Mutations in an antibody Fv directed at Helotiales EthD

The target is the ethyl tert-butyl ether degradation protein EthD from Helotiales: MASQEIVVTLLYPATEKFDMNYYLTSHMATVEKQFTPTGLTKWQVVKAAPDTGYSTVCHLWFKSKEAADECFASAGNIMADIPNYTDVKPVTIGGQVVGGN

Starting Fv: VH: EVQLVESGGALVQPGRSLRLSCAASGFDFSYYEMHWVRQAPGKGLEWVSGISSDGSNIGYADSVKGRFTISRDNAKNSLYLQVNSLRAEDTALYYCVKLPQGSGGGKFANGFIDYWGQGTLVTVSS VL: DIVMTQFPLSLPVTPGEPASISCRSSQSLNNFGKLGSIDWYLQKPGQSPQLLIYLIANRASGVPDRFSGSGSGTDFTLKISRVEAEDVGVYYCMQDQFPYTFGQGTRLEIK

Structure prediction before any mutation:
Amino acid sequence: MASQEIVVTLLYPATEKFDMNYYLTSHMATVEKQFTPTGLTKWQVVKAAPDTGYSTVCHLWFKSKEAADECFASAGNIMADIPNYTDVKPVTIGGQVVGGN
Amino acid sequence: EVQLVESGGALVQPGRSLRLSCAASGFDFSYYEMHWVRQAPGKGLEWVSGISSDGSNIGYADSVKGRFTISRDNAKNSLYLQVNSLRAEDTALYYCVKLPQGSGGGKFANGFIDYWGQGTLVTVSS
Amino acid sequence: DIVMTQFPLSLPVTPGEPASISCRSSQSLNNFGKLGSIDWYLQKPGQSPQLLIYLIANRASGVPDRFSGSGSGTDFTLKISRVEAEDVGVYYCMQDQFPYTFGQGTRLEIK
């Protein structure tokens, strides 16, 4: 039986304005506190390699699609925080986990 | 100071074409994605088209797809909208608009509109 | 396309009183596969629209703190804590998932 676990990946387009310290210590702390009770199981932030067109990538794992949908439906305060660390809005890609270790 | 000045609007018959222009100044035009938004007389706002900073990504509203063509000339700090096969429902004030951040790698940065031009009026009437 | 519905469409307000404008999307702006937001614009009489609130709750430069925005999912609200004469105009919400769509507008007037 395939896992119900899903990943949502947030890709921030390249920008000179990304406050990584704020992002990791304030923004993601809020995300973790707010989303973990509803089904966020892991997060990971990656500084993207040069010349990829992106500066920062965030992966969020959720126990199910329903959990992810519930988290994002109540994420108005999370969205409103974006200008505190960057001047770009992330592109999102969501998908079911179909393999891994 | 950011300025967006539209031109090219006119009174025309249905089926005719116009080329709308927007002269931009006060910012590095080549870095920012640009859009057109229109407002029919006495009506609300409708997004029409957008183009990424390097011109590699372009979007159109369904109502204008196939008839309108957006383009930009970064050397001239200018945005264009070729409006063909005009219909009565295309009658509107056409705004040139700027978003606050450019789109790296040909992608729309998306987001909010931070500056609006004064608009250029297109009237399509028989 | 996502339809944005504003209410009320007409909002007469006594100066000094609060005002509230709602904007509802035809589907959730946020889910597994999309991350949408709402911006608010004010079009004063005879002027082009101007940015008021972006990314749900952030005031644009020069916008007084009597303006605030909130919401998530399908329901978003713009509030004015005390309406002043200079606030007269038409308020539009906009969602930023392609294709971008606006609410039909709320005309705020002093009664």

All structures and outcomes here come from computational prediction, and none has been measured.

Step 1. The first variant has threonine in place of H:Asn110, serine in place of L:Leu35 and alanine in place of L:Asn58. (H: and L: mark the heavy and light chains, target residues have no prefix, and each chain is numbered sequentially.) In the starting design, the initial reference, H:Asn110 rests against Lys89. L:Leu35 contacts Phe72, Met79 and Thr92, and its backbone hydrogen-bonds to Lys89. L:Asn58 meets Pro83 and hydrogen-bonds to the Ala80 backbone. On this prediction, the mutations would make binding far weaker. No reliable pose emerges, possibly because the shorter side chains give up several contacts at once.

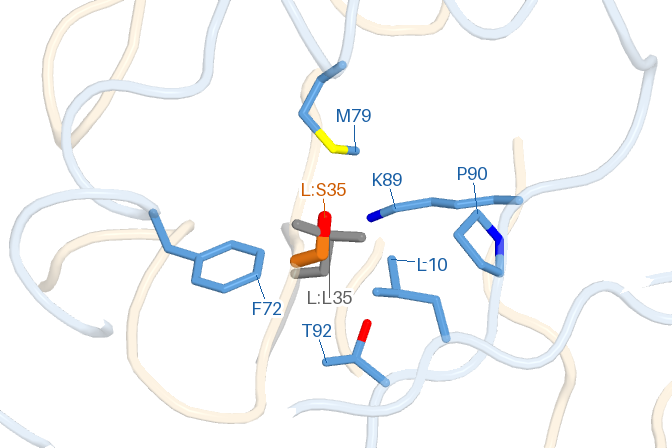
Serine (orange) in place of L:Leu35 (gray), with target residues in blue, including Phe72, Met79 and Lys89. Throughout, dashed lines are the polar contacts of just the one model drawn; some don't hold up in repeat predictions, and the text doesn't count them.

Step 2. Glutamine goes in place of H:Ala109, which grazes Lys89, and alanine in place of L:Asn30, which lies against Phe72. The variant is predicted to associate more readily and becomes the reference. H:Gln109 only brushes Pro13, while L:Ala30 keeps the Phe72 contact. A methyl group may suit that aromatic ring better than a polar amide does, but neither mutation is tested alone.

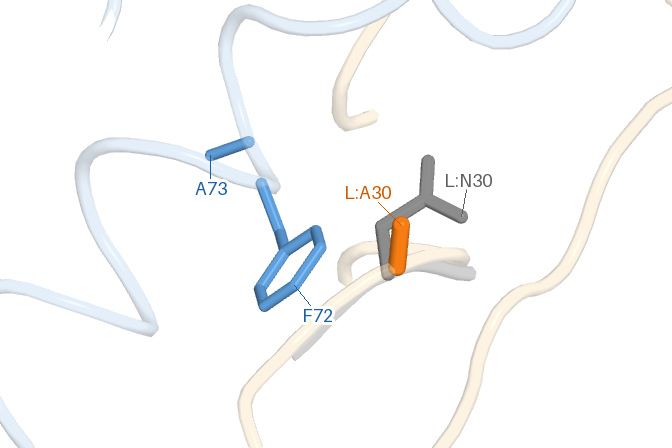
Alanine in place of L:Asn30, beside Phe72 and Ala73.

Step 3. This step puts aspartate in place of L:Asn31, tyrosine in place of L:Leu35 and valine in place of L:Ser37. The leucine contacts Phe72 and Met79, the asparagine grazes Asp69 and Phe72, and the serine grazes Met79 and Lys89. Predicted binding is looser, so the reference stands. L:Asp31 forms a salt bridge with Lys65 but lies near the like-charged Asp69. L:Val37 meets Met79, while L:Tyr35 loses the backbone hydrogen bond to Lys89 and L:Ser72 its bond to Ala73. Repulsion and lost bonds may outweigh the gains.

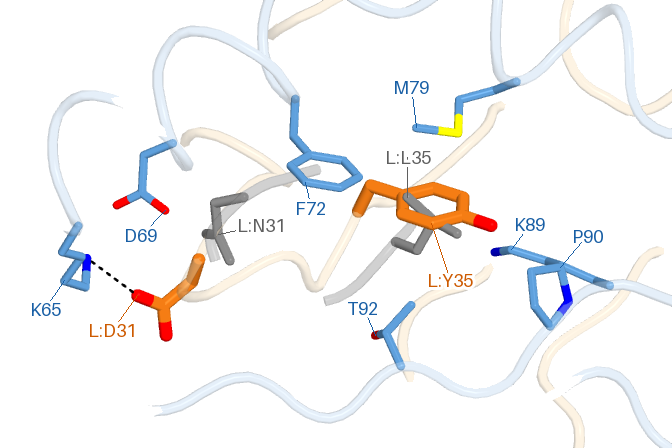
Tyrosine in place of L:Leu35 and aspartate in place of L:Asn31, with Lys65, Asp69, Phe72 and Lys89.

Step 4. Asparagine goes in place of H:Ser52, tyrosine in place of L:Phe32 and leucine in place of L:Gly33. The serine has no steady contact, the phenylalanine sits against Ile6, Lys65, Gly94 and Gly95, and the glycine skims Thr92. The modelled interaction is reinforced, and all three mutations carry forward. L:Tyr32 keeps a backbone hydrogen bond to Asp69 and its packing partners except Gly95, and H:Asn52 stays off the target. L:Leu33 adds nonpolar contact with Gly94, which may more than offset packing lost at Pro13 and Thr92.

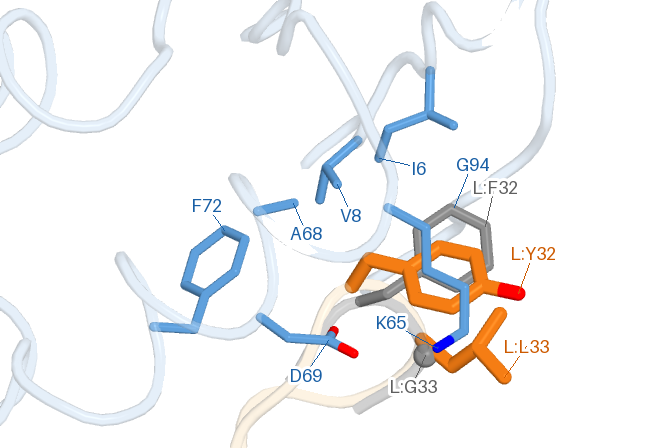
Tyrosine in place of L:Phe32 and leucine in place of L:Gly33, with Ile6, Lys65, Asp69 and Gly94.

Step 5. The variant has lysine in place of L:Tyr32, glutamate in place of L:Leu55 and tyrosine in place of L:Asp96. L:Tyr32 covers Ile6, Lys65 and Gly94, the leucine contacts Ile82, Pro83 and Lys89, and the aspartate forms a salt bridge with Lys89. The computed interface is far worse than that of the reference. No dependable pose is found, plausibly because charges enter two packing sites while the salt bridge disappears.

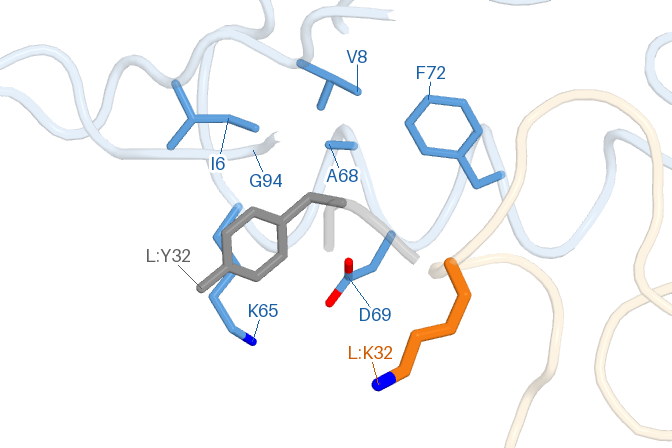
Lysine in place of L:Tyr32, overlaid on the reference pose near Ile6, Lys65 and Gly94.

Step 6. Aspartate goes in place of L:Gly36, which skims Met79 and Lys89, and glycine in place of L:Asn58, the partner of Ala80 and Pro83. By prediction, binding would be much weaker. L:Asp36 finds no steady partner, and L:Gly58 loses the Ala80 hydrogen bond. L:Ser72 and L:Gly73 also lose their bonds to Ala73, and extra packing by L:Tyr32 and L:Ile56 apparently cannot compensate.

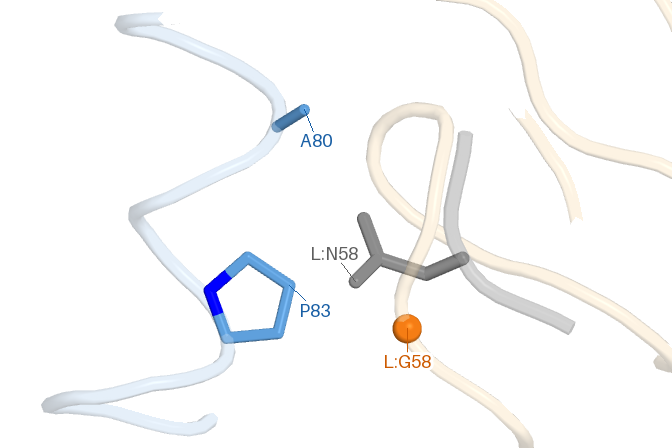
Glycine in place of L:Asn58, with Ala80 and Pro83.

Step 7. This step puts arginine in place of L:Tyr32, valine in place of L:Leu35 and threonine in place of L:Ser37. The tyrosine covers the Ile6 patch, the leucine contacts Leu10, Phe72 and Met79, and the serine grazes Met79 and Lys89. The variant is expected to associate far less readily than the reference. Its pose is uncertain, but arginine may be repelled by Lys65, and valine may reach the hydrophobic cluster poorly.

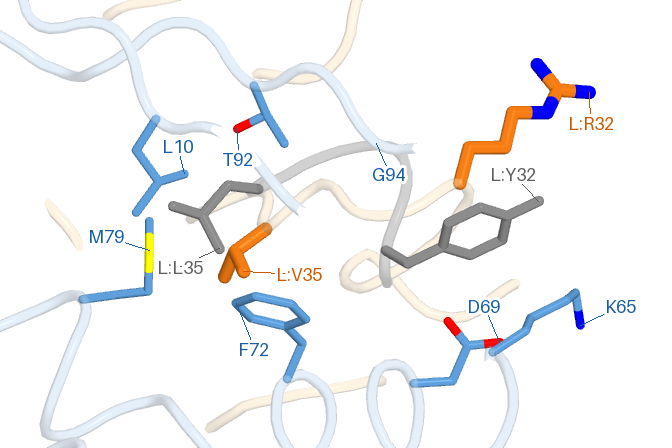
Arginine in place of L:Tyr32 and valine in place of L:Leu35, overlaid on the reference pose near Leu10, Lys65 and Phe72.

Step 8. Isoleucine goes in place of H:Asn57, valine in place of H:Gly105 and glutamate in place of L:Gln97. Of the old residues, only the glutamine touches the target, lightly, at Lys89. Predicted binding is about the same, and the reference is retained. H:Val105 gains packing and a backbone hydrogen bond with the target's Tyr54, and H:Lys107 reaches Val91, while L:Glu97 still only grazes Lys89. The contacts do not explain the lack of benefit.

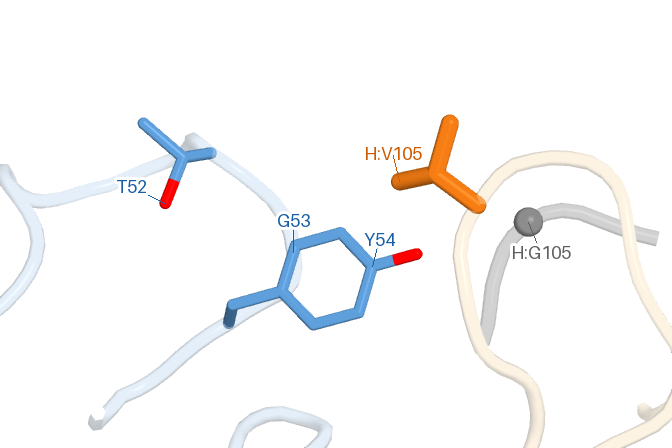
Valine in place of H:Gly105, with the target's Thr52, Gly53 and Tyr54.

Step 9. The variant has tryptophan in place of L:Ala30, which contacts Phe72, and methionine in place of L:Gly36, at the edge of Met79 and Lys89. The modelled interaction is severely undermined. L:Trp30 spreads over Phe72, Ala75, Gly76 and Met79, L:Met36 adds no contact, and L:Leu55 loses Lys89. The added bulk may strain this loop, CDR-L1, although the contacts offer no clear cause.

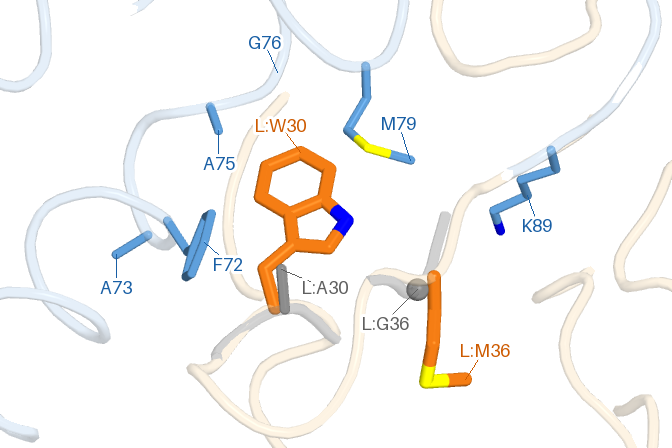
Tryptophan in place of L:Ala30 and methionine in place of L:Gly36, with Phe72, Met79 and Lys89.

Step 10. Alanine goes in place of H:Glu33, serine in place of H:Pro100 and lysine in place of H:Gly104. None of the old residues contacts the target steadily. The computed interface is better, making this variant the reference. The new residues also lack steady contacts, and L:Leu55 loses Lys89, so direct interactions do not explain the gain. An effect on loop shape or overall charge is possible.

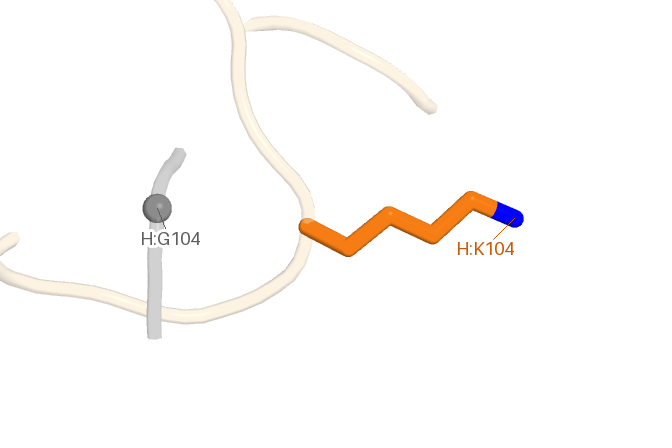
Lysine in place of H:Gly104, with the earlier binder overlaid on the new pose and no target residue close enough to draw.

Step 11. This step puts phenylalanine in place of L:Ser28, tyrosine in place of L:Ser37 and glutamate in place of L:Asp96. L:Ser28 brushes Ala73, L:Ser37 brushes Met79 and Lys89, and the aspartate pairs with Lys89. On this prediction, binding would be far weaker. The pose shifts, with L:Tyr37 engaging Phe72, Ala75 and Met79 and the heavy chain gaining backbone hydrogen bonds. L:Glu96 makes no salt bridge, and H:Gln101 and L:Leu35 lose their bonds to Lys89. Conserving the charge seems insufficient in this altered geometry.

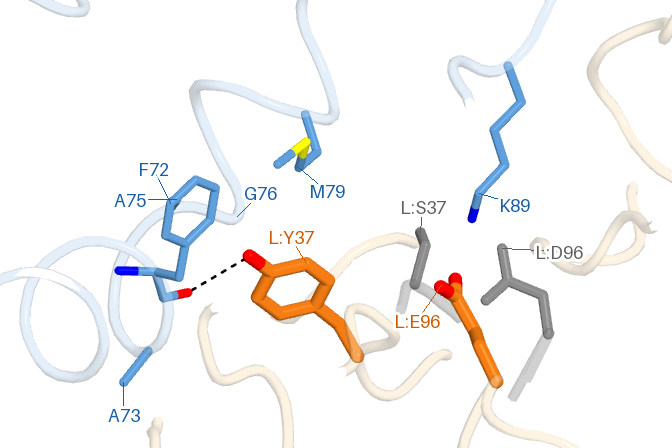
Tyrosine in place of L:Ser37 and glutamate in place of L:Asp96, with Phe72, Ala75, Met79 and Lys89.

Step 12. Phenylalanine goes in place of L:Tyr54, which rests on Pro83, and leucine in place of L:Asp96, the partner of Lys89. The variant is predicted to associate much less readily than the reference. L:Phe54 preserves the Pro83 contact, whereas L:Leu96 only skims Lys89. The lost salt bridge is the likelier cause, though a role for the tyrosine hydroxyl is not excluded.

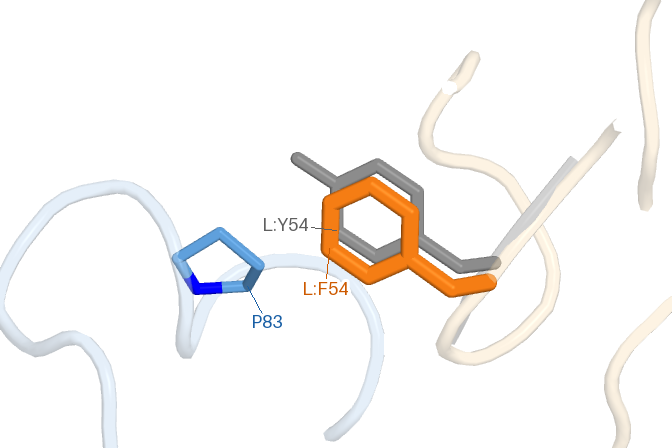
Phenylalanine in place of L:Tyr54, beside Pro83.

Step 13. The variant has lysine in place of L:Ser28, isoleucine in place of L:Ala57 and tyrosine in place of L:Asp96. The serine grazes Ala73, the alanine grazes Ala80, and the aspartate pairs with Lys89. Expected binding is far looser than for the reference. No trustworthy pose results, and removal of the salt bridge is again a plausible contributor.

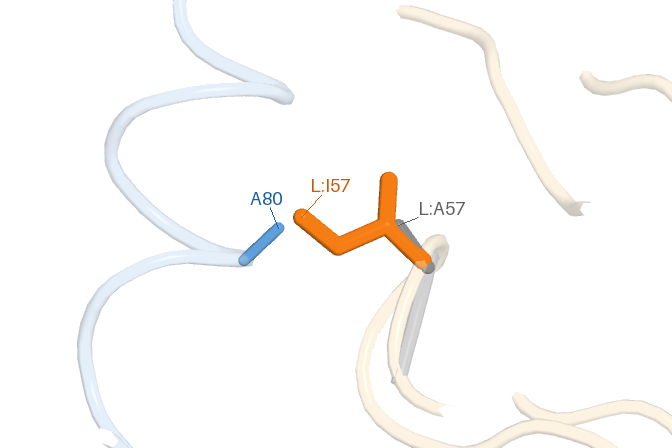
Isoleucine in place of L:Ala57, overlaid on the reference pose near Ala80.

Step 14. Glycine goes in place of L:Ser37, isoleucine in place of L:Leu55 and phenylalanine in place of L:Asn58. The serine borders Met79 and Lys89, the other two contact Pro83, and the asparagine also bonds to Ala80. The predicted interaction is greatly weakened. The variant cannot be placed reliably, but a phenyl ring cannot supply the amide's hydrogen bond, which may account for some of the loss.

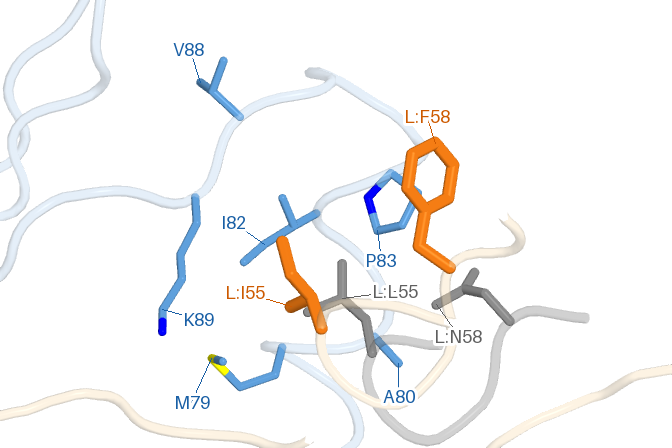
Isoleucine in place of L:Leu55 and phenylalanine in place of L:Asn58, overlaid on the reference pose near Ala80 and Pro83.

Step 15. This step puts threonine in place of H:Asp28, which has no steady contact, and glycine in place of both H:Gln101 and L:Tyr32. The glutamine meets Val88 and hydrogen-bonds to the Lys89 backbone, and the tyrosine covers Ile6, Lys65 and Gly94. The computed interface is far worse. H:Gly101 merely brushes Asp87 and Val88, and L:Gly32 retains only the backbone bond to Asp69. Lost packing and more flexible loops probably contribute.

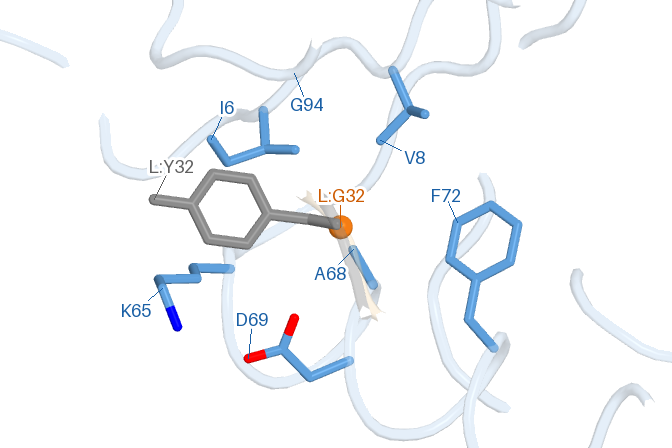
Glycine in place of L:Tyr32, with Ile6, Lys65, Asp69 and Gly94.

Step 16. Isoleucine goes in place of L:Leu35, aspartate in place of L:Ser37 and lysine in place of L:Asp96. The leucine contacts Leu10, Phe72 and Met79, the serine grazes Met79 and Lys89, and L:Asp96 pairs with Lys89. As modelled, binding would be much weaker. L:Ile35 keeps Phe72 and Met79 but trades Leu10 for packing against Lys89 and Pro90. L:Lys96 has no steady contact, H:Gln101 bonds to Asp87 instead of Lys89, and L:Asp37 takes over the salt bridge. The relocated bridge apparently cannot offset the other changes, including the charge reversal.

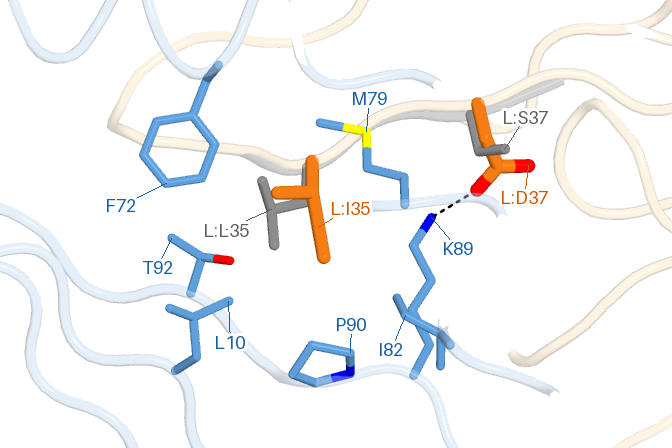
Isoleucine in place of L:Leu35 and aspartate in place of L:Ser37, with Leu10, Phe72, Met79 and Lys89.

Step 17. The variant has methionine in place of both L:Tyr32 and L:Leu35, which cover the Ile6 and Phe72 patches respectively, and alanine in place of L:Ser37, which borders Met79 and Lys89. It is predicted to associate about as readily as the reference, which is kept. Both methionines preserve the earlier packing and backbone hydrogen bonds, with L:Met32 adding Gly95 and L:Met35 adding Pro90, while L:Ala37 skims Lys89. Flexible nonpolar side chains appear able to serve both patches.

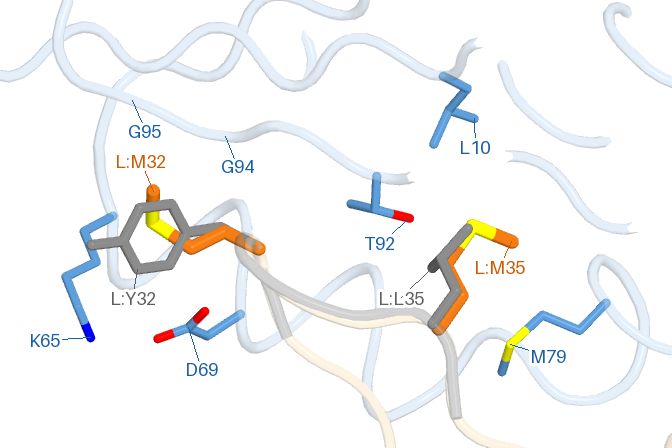
Methionine in place of L:Tyr32 and L:Leu35, with Leu10, Lys65, Met79 and Gly94.

Step 18. Phenylalanine goes in place of L:Ser28, tryptophan in place of L:Gly36 and isoleucine in place of L:Tyr54. The serine brushes Ala73, the glycine skims Met79 and Lys89, and the tyrosine rests on Pro83. Predicted binding is far looser than for the reference. With no dependable pose the cause is uncertain, though tryptophan may not fit where glycine sits.

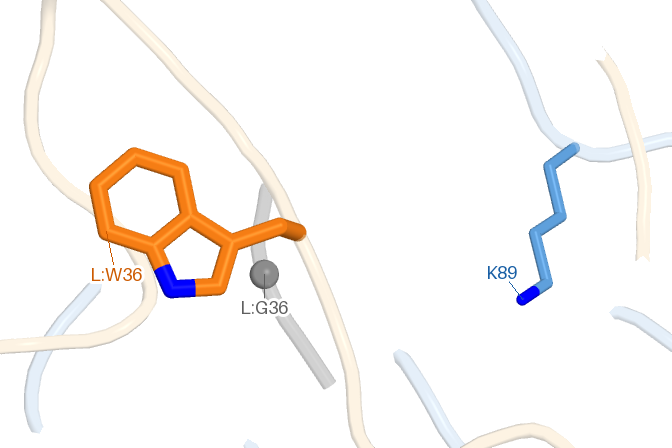
Tryptophan in place of L:Gly36, with Lys89.

The best design combines the mutations of steps 2, 4 and 10. Its interface is modelled with confidence, and it is predicted to bind far better than the starting Fv.

Final sequence: VH: EVQLVESGGALVQPGRSLRLSCAASGFDFSYYAMHWVRQAPGKGLEWVSGINSDGSNIGYADSVKGRFTISRDNAKNSLYLQVNSLRAEDTALYYCVKLSQGSKGGKFQNGFIDYWGQGTLVTVSS VL: DIVMTQFPLSLPVTPGEPASISCRSSQSLANYLKLGSIDWYLQKPGQSPQLLIYLIANRASGVPDRFSGSGSGTDFTLKISRVEAEDVGVYYCMQDQFPYTFGQGTRLEIK

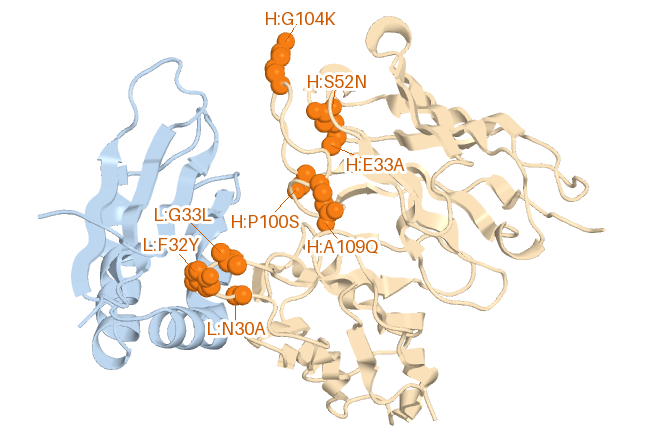
The final complex, with the target pale blue, the binder pale orange and side chains that differ from the start as orange spheres.

For this target, the predictions favor an interface carried mainly by the light chain, although every step combines mutations, so preferences at single positions are inferred. Two sites suit sizeable, uncharged side chains: tyrosine, phenylalanine or methionine at L:32, against Ile6, Lys65 and Gly94, and leucine or methionine at L:35, against Leu10, Phe72 and Met79. L:Ala30 and L:Leu33 extend that packing, and L:Tyr54 and L:Leu55 cover Pro83.

The favored polar contacts are the salt bridge from L:Asp96 to Lys89 and the hydrogen bond from L:Asn58 to the Ala80 backbone; every variant replacing either binder residue fares far worse. Bonds from H:Gln101 to Lys89, and from L:Ser72 and L:Gly73 to Ala73, also appear worth preserving. The predictions disfavor variants with positive charge or glycine at L:32, replacements for L:Gly36, or anything larger than serine at L:37, and they do not consistently reward additional contacts.